Nanobody mutations against a Maribacter TonB-dependent receptor

The target was a TonB-dependent receptor from Maribacter.

Target sequence: MKQLLFVFLFVVFYNVSAQSNGVLSGKVLDAEIYNEPLLMASLSLKGTPWKAQTNFNGNFEITEVTPGRYTLQISFLGYETVEVPVEIKDGERLDVLQSLKAKSLPTLPASVVSAKEDYATDSQISGFKK

Starting nanobody sequence: QVQLVETGGGSVQAGDSLTLSCAASERIDSFNVIGWYRQVPGKEREPVAALVRARDSTNYADSVEGRFTISRDNAKNTMYLRMSSLKPEDTAVYYCAALQRINPDYYDEYWGQGTQVTVSS

In silico complex, binder last:
């Protein structure tokens, strides 16, 4: 009776064998420009060697990811970093869609922001902008 | 139909410089995005450098930042990629590529035929 129990426990530990890697893919958008694709944004699973960059369409793919829970970090110079909790299941393709916003500039000193009127035409050199 | 034609590929030694050209049938600044991909045989194409109209900016892949410079000459409808401090891992077929927005949800994609760059140790 006790020896059969040890054999069952030993067999249970050795039956974890079939695991296939997953794929994490998706798209990154630029919230500052009407959610147009944000190309060459950096993606990483924190604490791992898995990384990617977005292509011209804002798309990315991270392949050969072992099943598990990760934090997907998405970054671009001058933009707020986004962290997304993700779970990759056995053989899963998981898709994400994220929009990044530009970082806020530091508040200027009051003496710099006083009474200098910059109406909209200061930034407009011609009538054909964007 | 938009056409993109690459020239300037060749064989060089590690540490050398090389400049690629992409002649376009339209103005370079008429595309939402125009730039360069590269492909090592047996791998997927990867983006290298781009001109992004909406940001009025240049963007680079991490692997080439500080070594490659993208530029344009609008009078010639030509875009350039100046590649300096070349490494053997820069060996690839380089493609000029462009996106042009058709509507809010759709871009046309245009590709050149590619030009081989080979960097020997």
């Amino acid at each position: 009776m006790k020896q059969l129990l040890f054999v069952f426990l030993f067999v249970v530990f050795y039956n974890v064998s079939a695991q296939s890697n997953g794929v994490l893919s998706g798209k990154v958008l630029d919230a500052e420009i009407y959610n147009e694709p944000l190309l060459m944004a950096s993606l990483s699973l924190k604490g791992t060697p898995w990384k990617a960059q977005t292509n011209f369409n804002g798309n990315f793919e991270i392949t050969e990811v072992t099943p598990g829970r990760y934090t997907l970090q998405i970054s671009f110079l001058g933009y707020e970093t986004v962290e997304v909790p993700v779970e990759i299941k056995d053989g899963e393709r998981l898709d994400v869609l994220q929009s990044l916003k530009a970082k806020s500039l530091p508040t200027l000193p009051a003496s710099v922001v006083s009474a200098k009127e910059d109406y909209a035409t200061d930034s407009q050199i011609s009538g054909f902008k964007k | 139909q938009v056409q993109l034609v690459e020239t300037g590929g060749g064989s060089v030694q590690a540490g050398d410089s090389l400049t690629l050209s992409c002649a376009a049938s339209e103005r370079i600044d008429s595309f939402n995005v125009i730039g360069w991909y590269r492909q090592v045989p047996g791998k997927e194409r990867e983006p290298v450098a781009a001109l992004v109209r909406a940001r009025d900016s240049t963007n680079y892949a991490d692997s080439v930042e500080g070594r490659f410079t993208i530029s344009r000459d609008n009078a010639k409808n030509t875009m350039y990629l100046r590649m300096s401090s070349l490494k053997p891992e820069d060996t690839a077929v380089y493609y000029c590529a462009a996106l042009q927005r058709i509507n809010p949800d759709y871009y046309d994609e245009y590709w050149g035929q590619g030009t081989q760059v080979t960097v020997s140790s």

Nothing here was measured experimentally; all structures and binding effects were computational predictions.

The first candidate placed p.Val33Ala and p.Gln100Leu in the binder's CDR1 and CDR3, and was predicted to disfavor binding. Binder Val33 had rested against target Leu39 and Phe56, while binder Gln100 had no stable partner. The candidate could not be placed reliably on the target, and neither mutation could be blamed alone. The starting design remained the current lead.

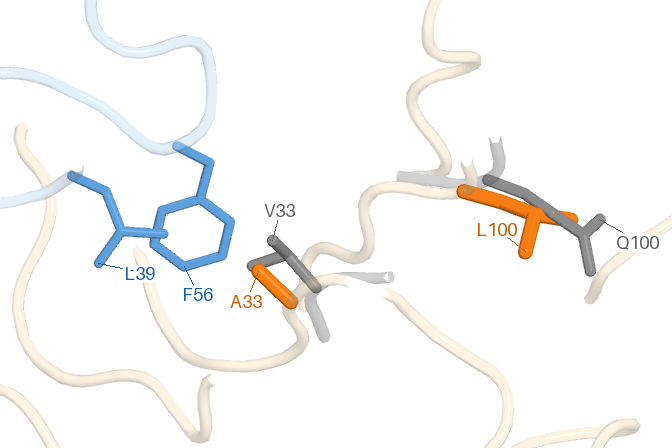
The p.Val33Ala and p.Gln100Leu mutations with target Leu39 and Phe56, showing old side chains in gray, new ones in orange and target residues in blue. These views use one predicted model apiece and draw its polar contacts as dashes; the text goes by what most predictions agree on, which may be fewer bonds.

With p.Gly35Pro and p.Ala50Pro, the binder's predicted grip loosened greatly. Binder Gly35 had grazed target Phe56, and binder Ala50 had lain against target Leu39 and Phe56. No dependable binding geometry emerged. Proline restricts the backbone and removes an amide hydrogen, so either mutation may have distorted this face of the nanobody.

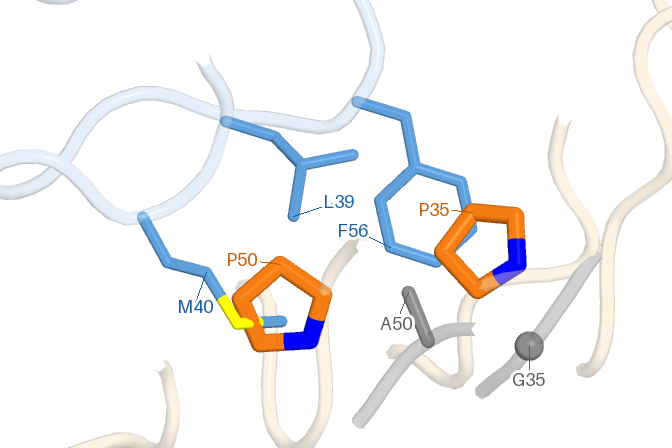
The p.Gly35Pro and p.Ala50Pro variant laid onto the earlier pose, with target Leu39, Met40 and Phe56.

Together, p.Ala50Tyr and p.Glu109Leu were predicted to make the nanobody bind far worse. A large ring replaced the binder's small Ala50 beside target Leu39 and Phe56, and leucine could not reproduce the hydrogen bond from CDR3 Glu109 to target Asn57. Crowding and a lost polar contact were both plausible, but there was no trustworthy pose to inspect.

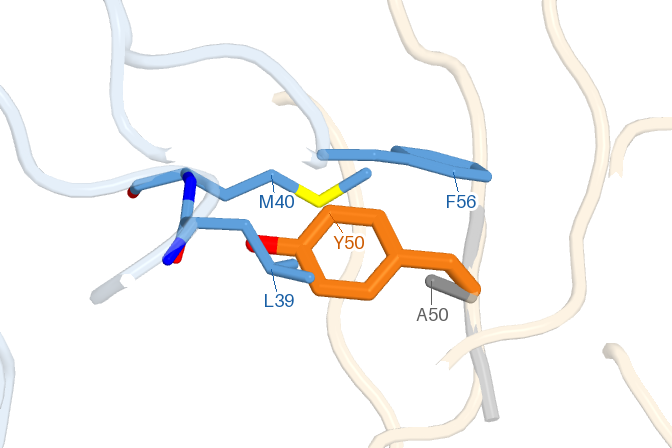
The p.Ala50Tyr mutation overlaid on the earlier pose, with target Leu39, Met40 and Phe56.

In the binder's CDR2 and CDR3, p.Val52Asp and p.Leu99Thr strongly favored predicted binding. Asp52 lay against target Leu39 as valine had, while Thr99 only brushed target Phe56 and Asn57, where leucine had packed. Binder Arg55 gained a hydrogen bond to the target's Pro37 backbone and contact with its Leu38. Binder Ala50 and Ala54 drew away from target Leu39 and Ile33 respectively, and binder Asp62 lost a hydrogen bond to target Gln53. Better seating of Arg55 may have outweighed these losses, though neither mutation was tested alone. This candidate became the current lead.

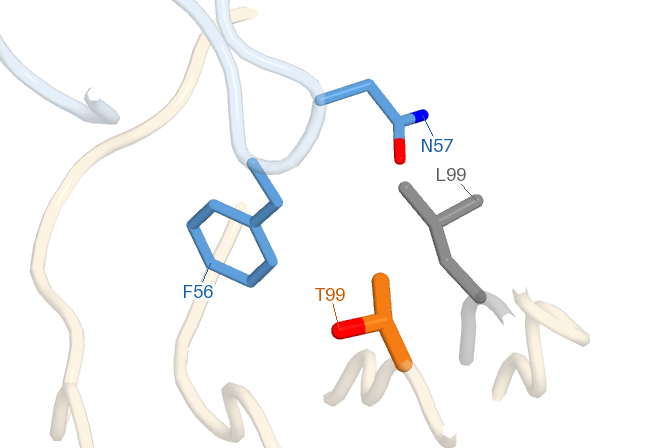
The p.Leu99Thr mutation with target Phe56 and Asn57.

The modelled grip of the p.Val33Ala and p.Asp56Trp variant tightened. Binder Ala33 kept valine's contact with target Phe56 but not with Leu39, and binder position 56, in CDR2, had no lasting contact before or after. The contacts did not explain the gain. Alanine's earlier setback may have reflected the accompanying p.Gln100Leu or the different background. Both Ala33 and Trp56 were carried forward.

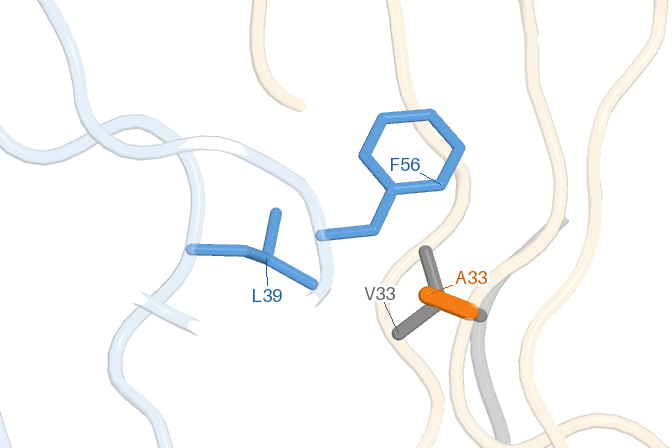
The p.Val33Ala mutation with target Leu39 and Phe56.

The CDR2 mutations p.Arg55Tyr and p.Asn59Trp made computed binding far worse. Binder Arg55 had formed a salt bridge with target Asp30, hydrogen bonded to the target's Pro37 backbone and leaned on its Leu38 and Phe76. Binder Asn59 had fitted against target Leu39, Met40 and Phe76. No reliable pose remained, perhaps because of the lost charge, the added bulk or both.

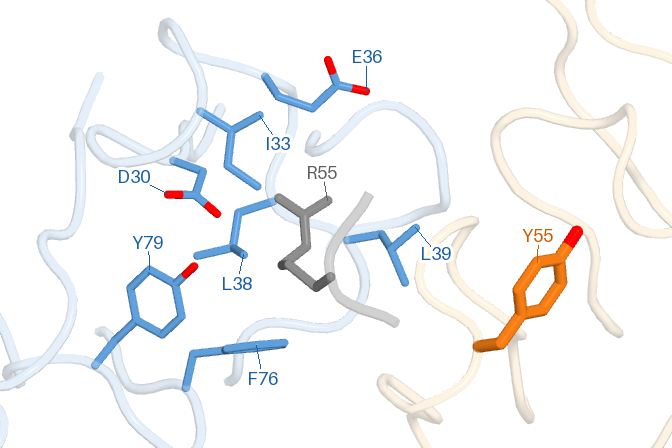
The p.Arg55Tyr mutation laid onto the earlier pose, with target residues including Asp30, Leu38 and Phe76.

On its own, p.Arg101Gly in the binder's CDR3 favored predicted binding. The arginine's salt bridge to target Glu36 disappeared, and glycine made no persistent contact. However, binder Tyr107 gained packing against target Glu36 and a backbone hydrogen bond to target Asn57. Glycine may have let the loop settle more closely, repaying the loss of a salt bridge, which often contributes little when exposed to water. This candidate became the current lead.

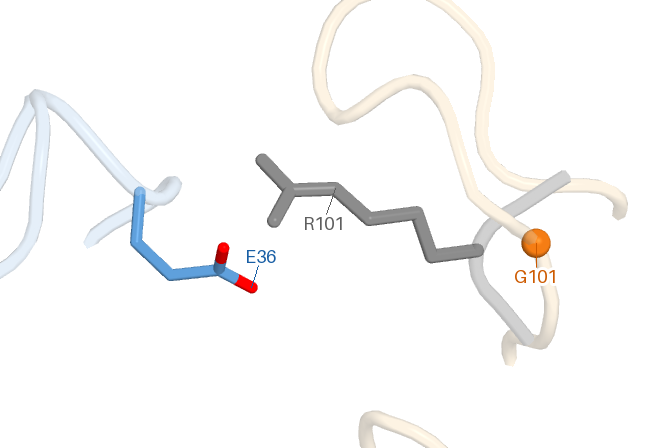
The p.Arg101Gly mutation with target Glu36.

The predicted grip of the p.Ile34Arg and p.Gly35His variant loosened sharply. Both original CDR1 residues had only skimmed target Phe56, and the candidate found no convincing placement. Position 34 usually points into a nanobody's core, where charge is costly, and histidine may have filled space needed by the target's ring.

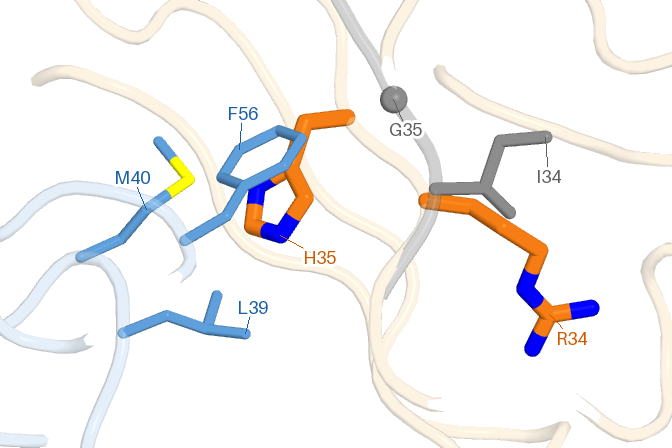
The p.Ile34Arg and p.Gly35His variant overlaid on the earlier pose, with target Leu39, Met40 and Phe56.

The CDR3 mutation p.Tyr107Pro was predicted to make the nanobody bind worse. Binder Tyr107 had covered target Glu36 and Pro37, hydrogen bonding to Glu36 and, through its backbone, to target Asn57. Proline, which lacks both the hydroxyl and the backbone amide hydrogen, only grazed Asn57. The pose shifted, and binder Ala54 also parted from target Glu36.

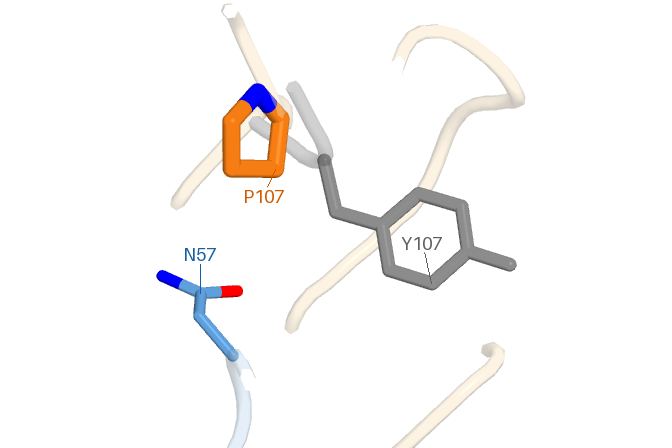
The p.Tyr107Pro mutation with target Asn57, the old binder laid onto the new pose.

Within the binder's CDR1 and CDR2, p.Phe31Leu and p.Asp52Val strongly disfavored modelled binding. Phe31 had made no consistent target contact, whereas Asp52 had sat against target Leu39, and the candidate could not be positioned with confidence. Restoring valine might have seemed suitable beside a leucine, so the result hinted that aspartate helped shape CDR2, although p.Phe31Leu could also have been responsible.

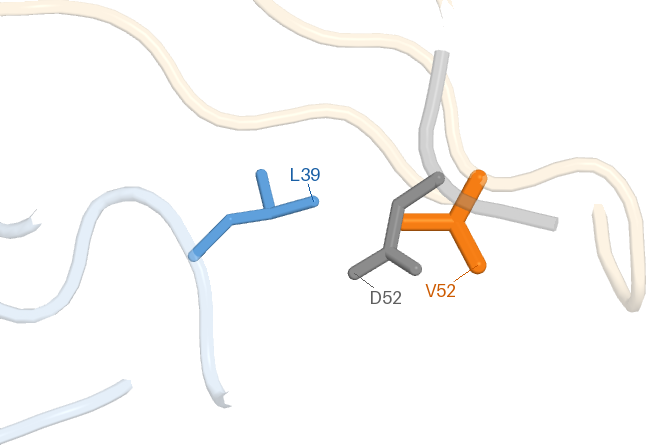
The p.Asp52Val mutation laid onto the earlier pose, with target Leu39.

With p.Asn32Asp and p.Arg55Lys, the computed grip loosened greatly. Binder position 32 lost its faint contact with target Glu36. Binder Lys55 kept the salt bridge to target Asp30 and met target Ile33, but lacked arginine's contacts with the target's Pro37 backbone, Leu38 and Phe76. Binder Ala54 and Tyr107 also released Glu36. Charge alone appeared insufficient at position 55, though repulsion between the new Asp32 and target Glu36 was another possible cause.

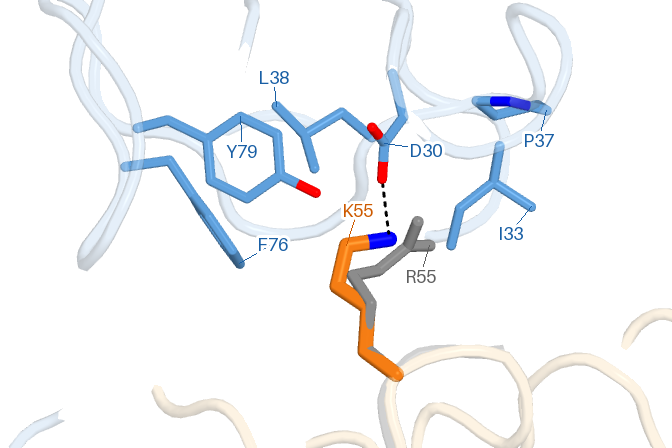
The p.Arg55Lys mutation with target residues including Asp30, Ile33 and Pro37, the old binder laid onto the new pose.

Combining p.Ala33Pro and p.Asn59Leu made predicted binding worse. Binder Pro33 reached target Leu39 as well as Phe56, and binder Leu59 kept asparagine's neighbors. The pose shifted, adding packing by binder Pro47 and Arg55, but binder Thr99 left target Phe56, and target Glu36 lost its contact with binder Ala54 and its hydrogen bond from binder Tyr107. The extra packing apparently did not compensate.

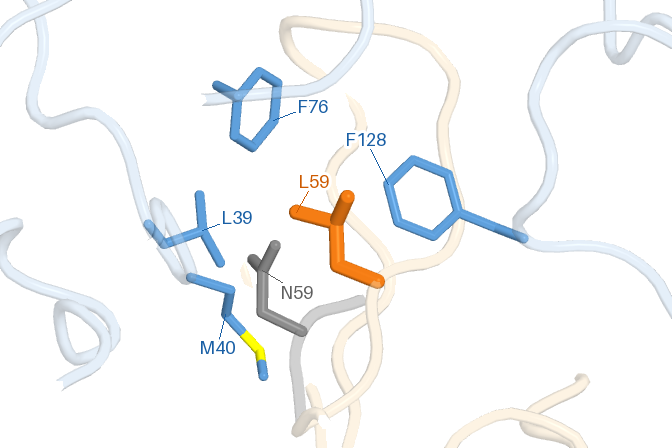
The p.Asn59Leu mutation with target Leu39, Met40, Phe76 and Phe128.

In the binder's CDR2 and CDR3, p.Ala54Tyr and p.Asp105Tyr heavily disfavored computed binding. Tyr54 retained contact with target Glu36 and added target Ile33. Tyr105 lay on target Lys27 and Leu29, where aspartate had scarcely reached Lys27. Binder Arg55 also gained target Ile33, while binder Asn59 lost target Phe76. The rings may have disturbed the central fit, but the contacts did not clearly explain so large a decline.

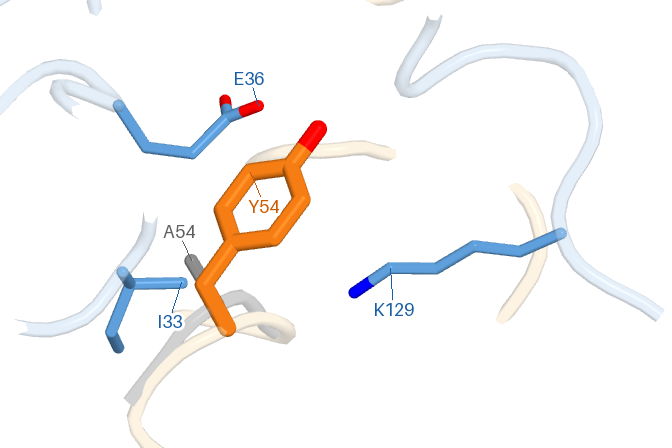
The p.Ala54Tyr mutation with target Ile33, Glu36 and Lys129, the old binder laid onto the new pose.

The predicted grip of the p.Tyr107Asn variant loosened. Binder Asn107 hydrogen bonded to target Asn57, which also gained packing from binder Glu109. However, tyrosine's contacts with target Glu36 and Pro37 vanished, and binder Ala54 left Glu36. As with proline, this suggested that the ring and its hydroxyl mattered.

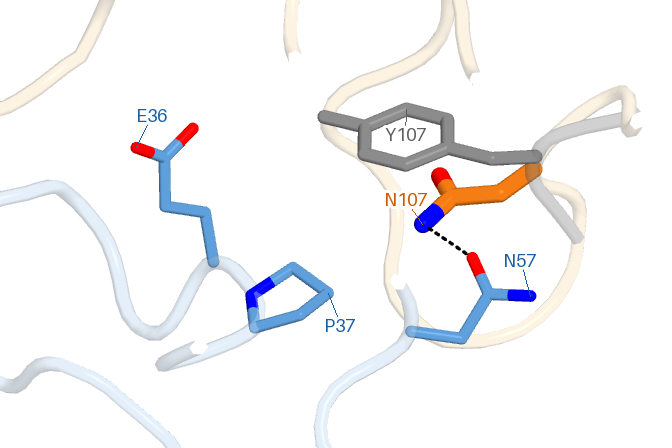
The p.Tyr107Asn mutation with target Glu36, Pro37 and Asn57.

The CDR3 pair p.Thr99Lys and p.Pro104Ser was predicted to make the nanobody bind far worse. Binder Lys99 contacted target Asn57 instead of Phe56, while binder Ser104 kept target Pro37 and added Lys27. Despite new contacts elsewhere in CDR3, binder Arg55 lost target Phe76, and target Glu36 again lost binder Ala54 and the hydrogen bond from binder Tyr107. A long charged side chain near Phe56, or a loop loosened by removing proline, could have been the cause.

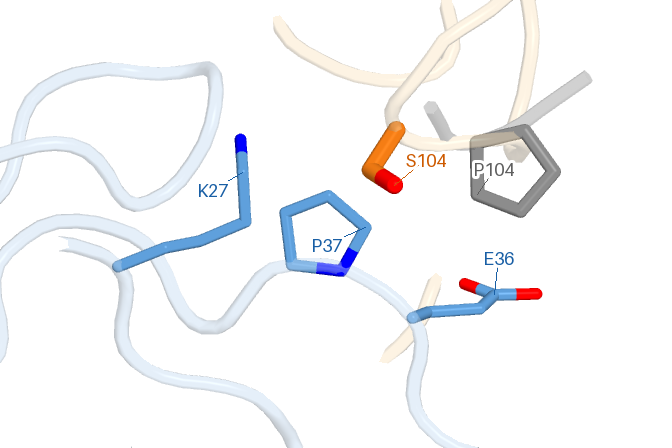
The p.Pro104Ser mutation with target Lys27, Glu36 and Pro37.

Alone, p.Arg55Ile in the binder's CDR2 strongly disfavored predicted binding. Isoleucine could supply neither the salt bridge to target Asp30 nor the side-chain hydrogen bond to the target's Pro37 backbone, and no credible pose was found. This isolated the importance of arginine, which the paired tyrosine and lysine mutations had only suggested.

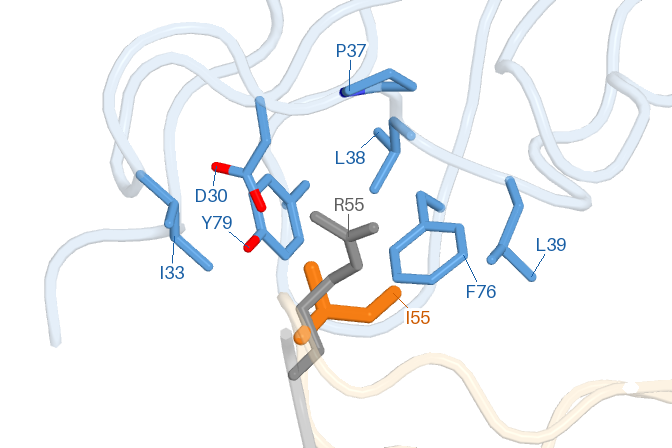
The p.Arg55Ile mutation overlaid on the earlier pose, with target residues including Asp30, Pro37, Leu38 and Phe76.

The best design overall carried p.Val33Ala, p.Val52Asp, p.Asp56Trp, p.Leu99Thr and p.Arg101Gly. It was predicted to bind far better than the starting nanobody, with a confidently modelled interface.

Final sequence: QVQLVETGGGSVQAGDSLTLSCAASERIDSFNAIGWYRQVPGKEREPVAALDRARWSTNYADSVEGRFTISRDNAKNTMYLRMSSLKPEDTAVYYCAATQGINPDYYDEYWGQGTQVTVSS

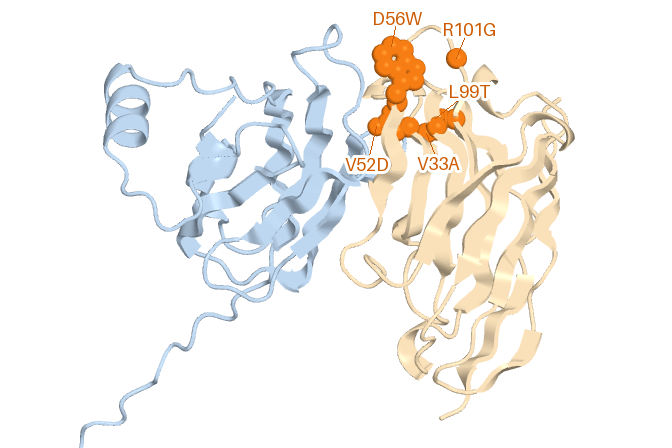
The whole final complex, with the target pale blue, the binder pale orange and side chains that differ from the start as orange spheres.

The predictions favored a binder that surrounded target Phe56 with small residues (Ala33, Gly35, Ala50 and Thr99), supported by framework Pro47 and Tyr37, the latter hydrogen bonding to the Phe56 backbone. Beside target Leu39, they favored the binder's compact, polar Asp52 and Asn59. The framework residues were never varied, and the other preferences rested on paired mutations.

The clearest preferences were for arginine at binder position 55, linking target Asp30 to the Pro37 backbone; tyrosine at 107, engaging target Glu36, Pro37 and Asn57; and glycine over arginine at 101. The predictions argued against replacing binder Arg55 or Tyr107 and, less directly, against prolines or bulky side chains around target Phe56 and extra hydrophobic contacts gained at the expense of the existing fit.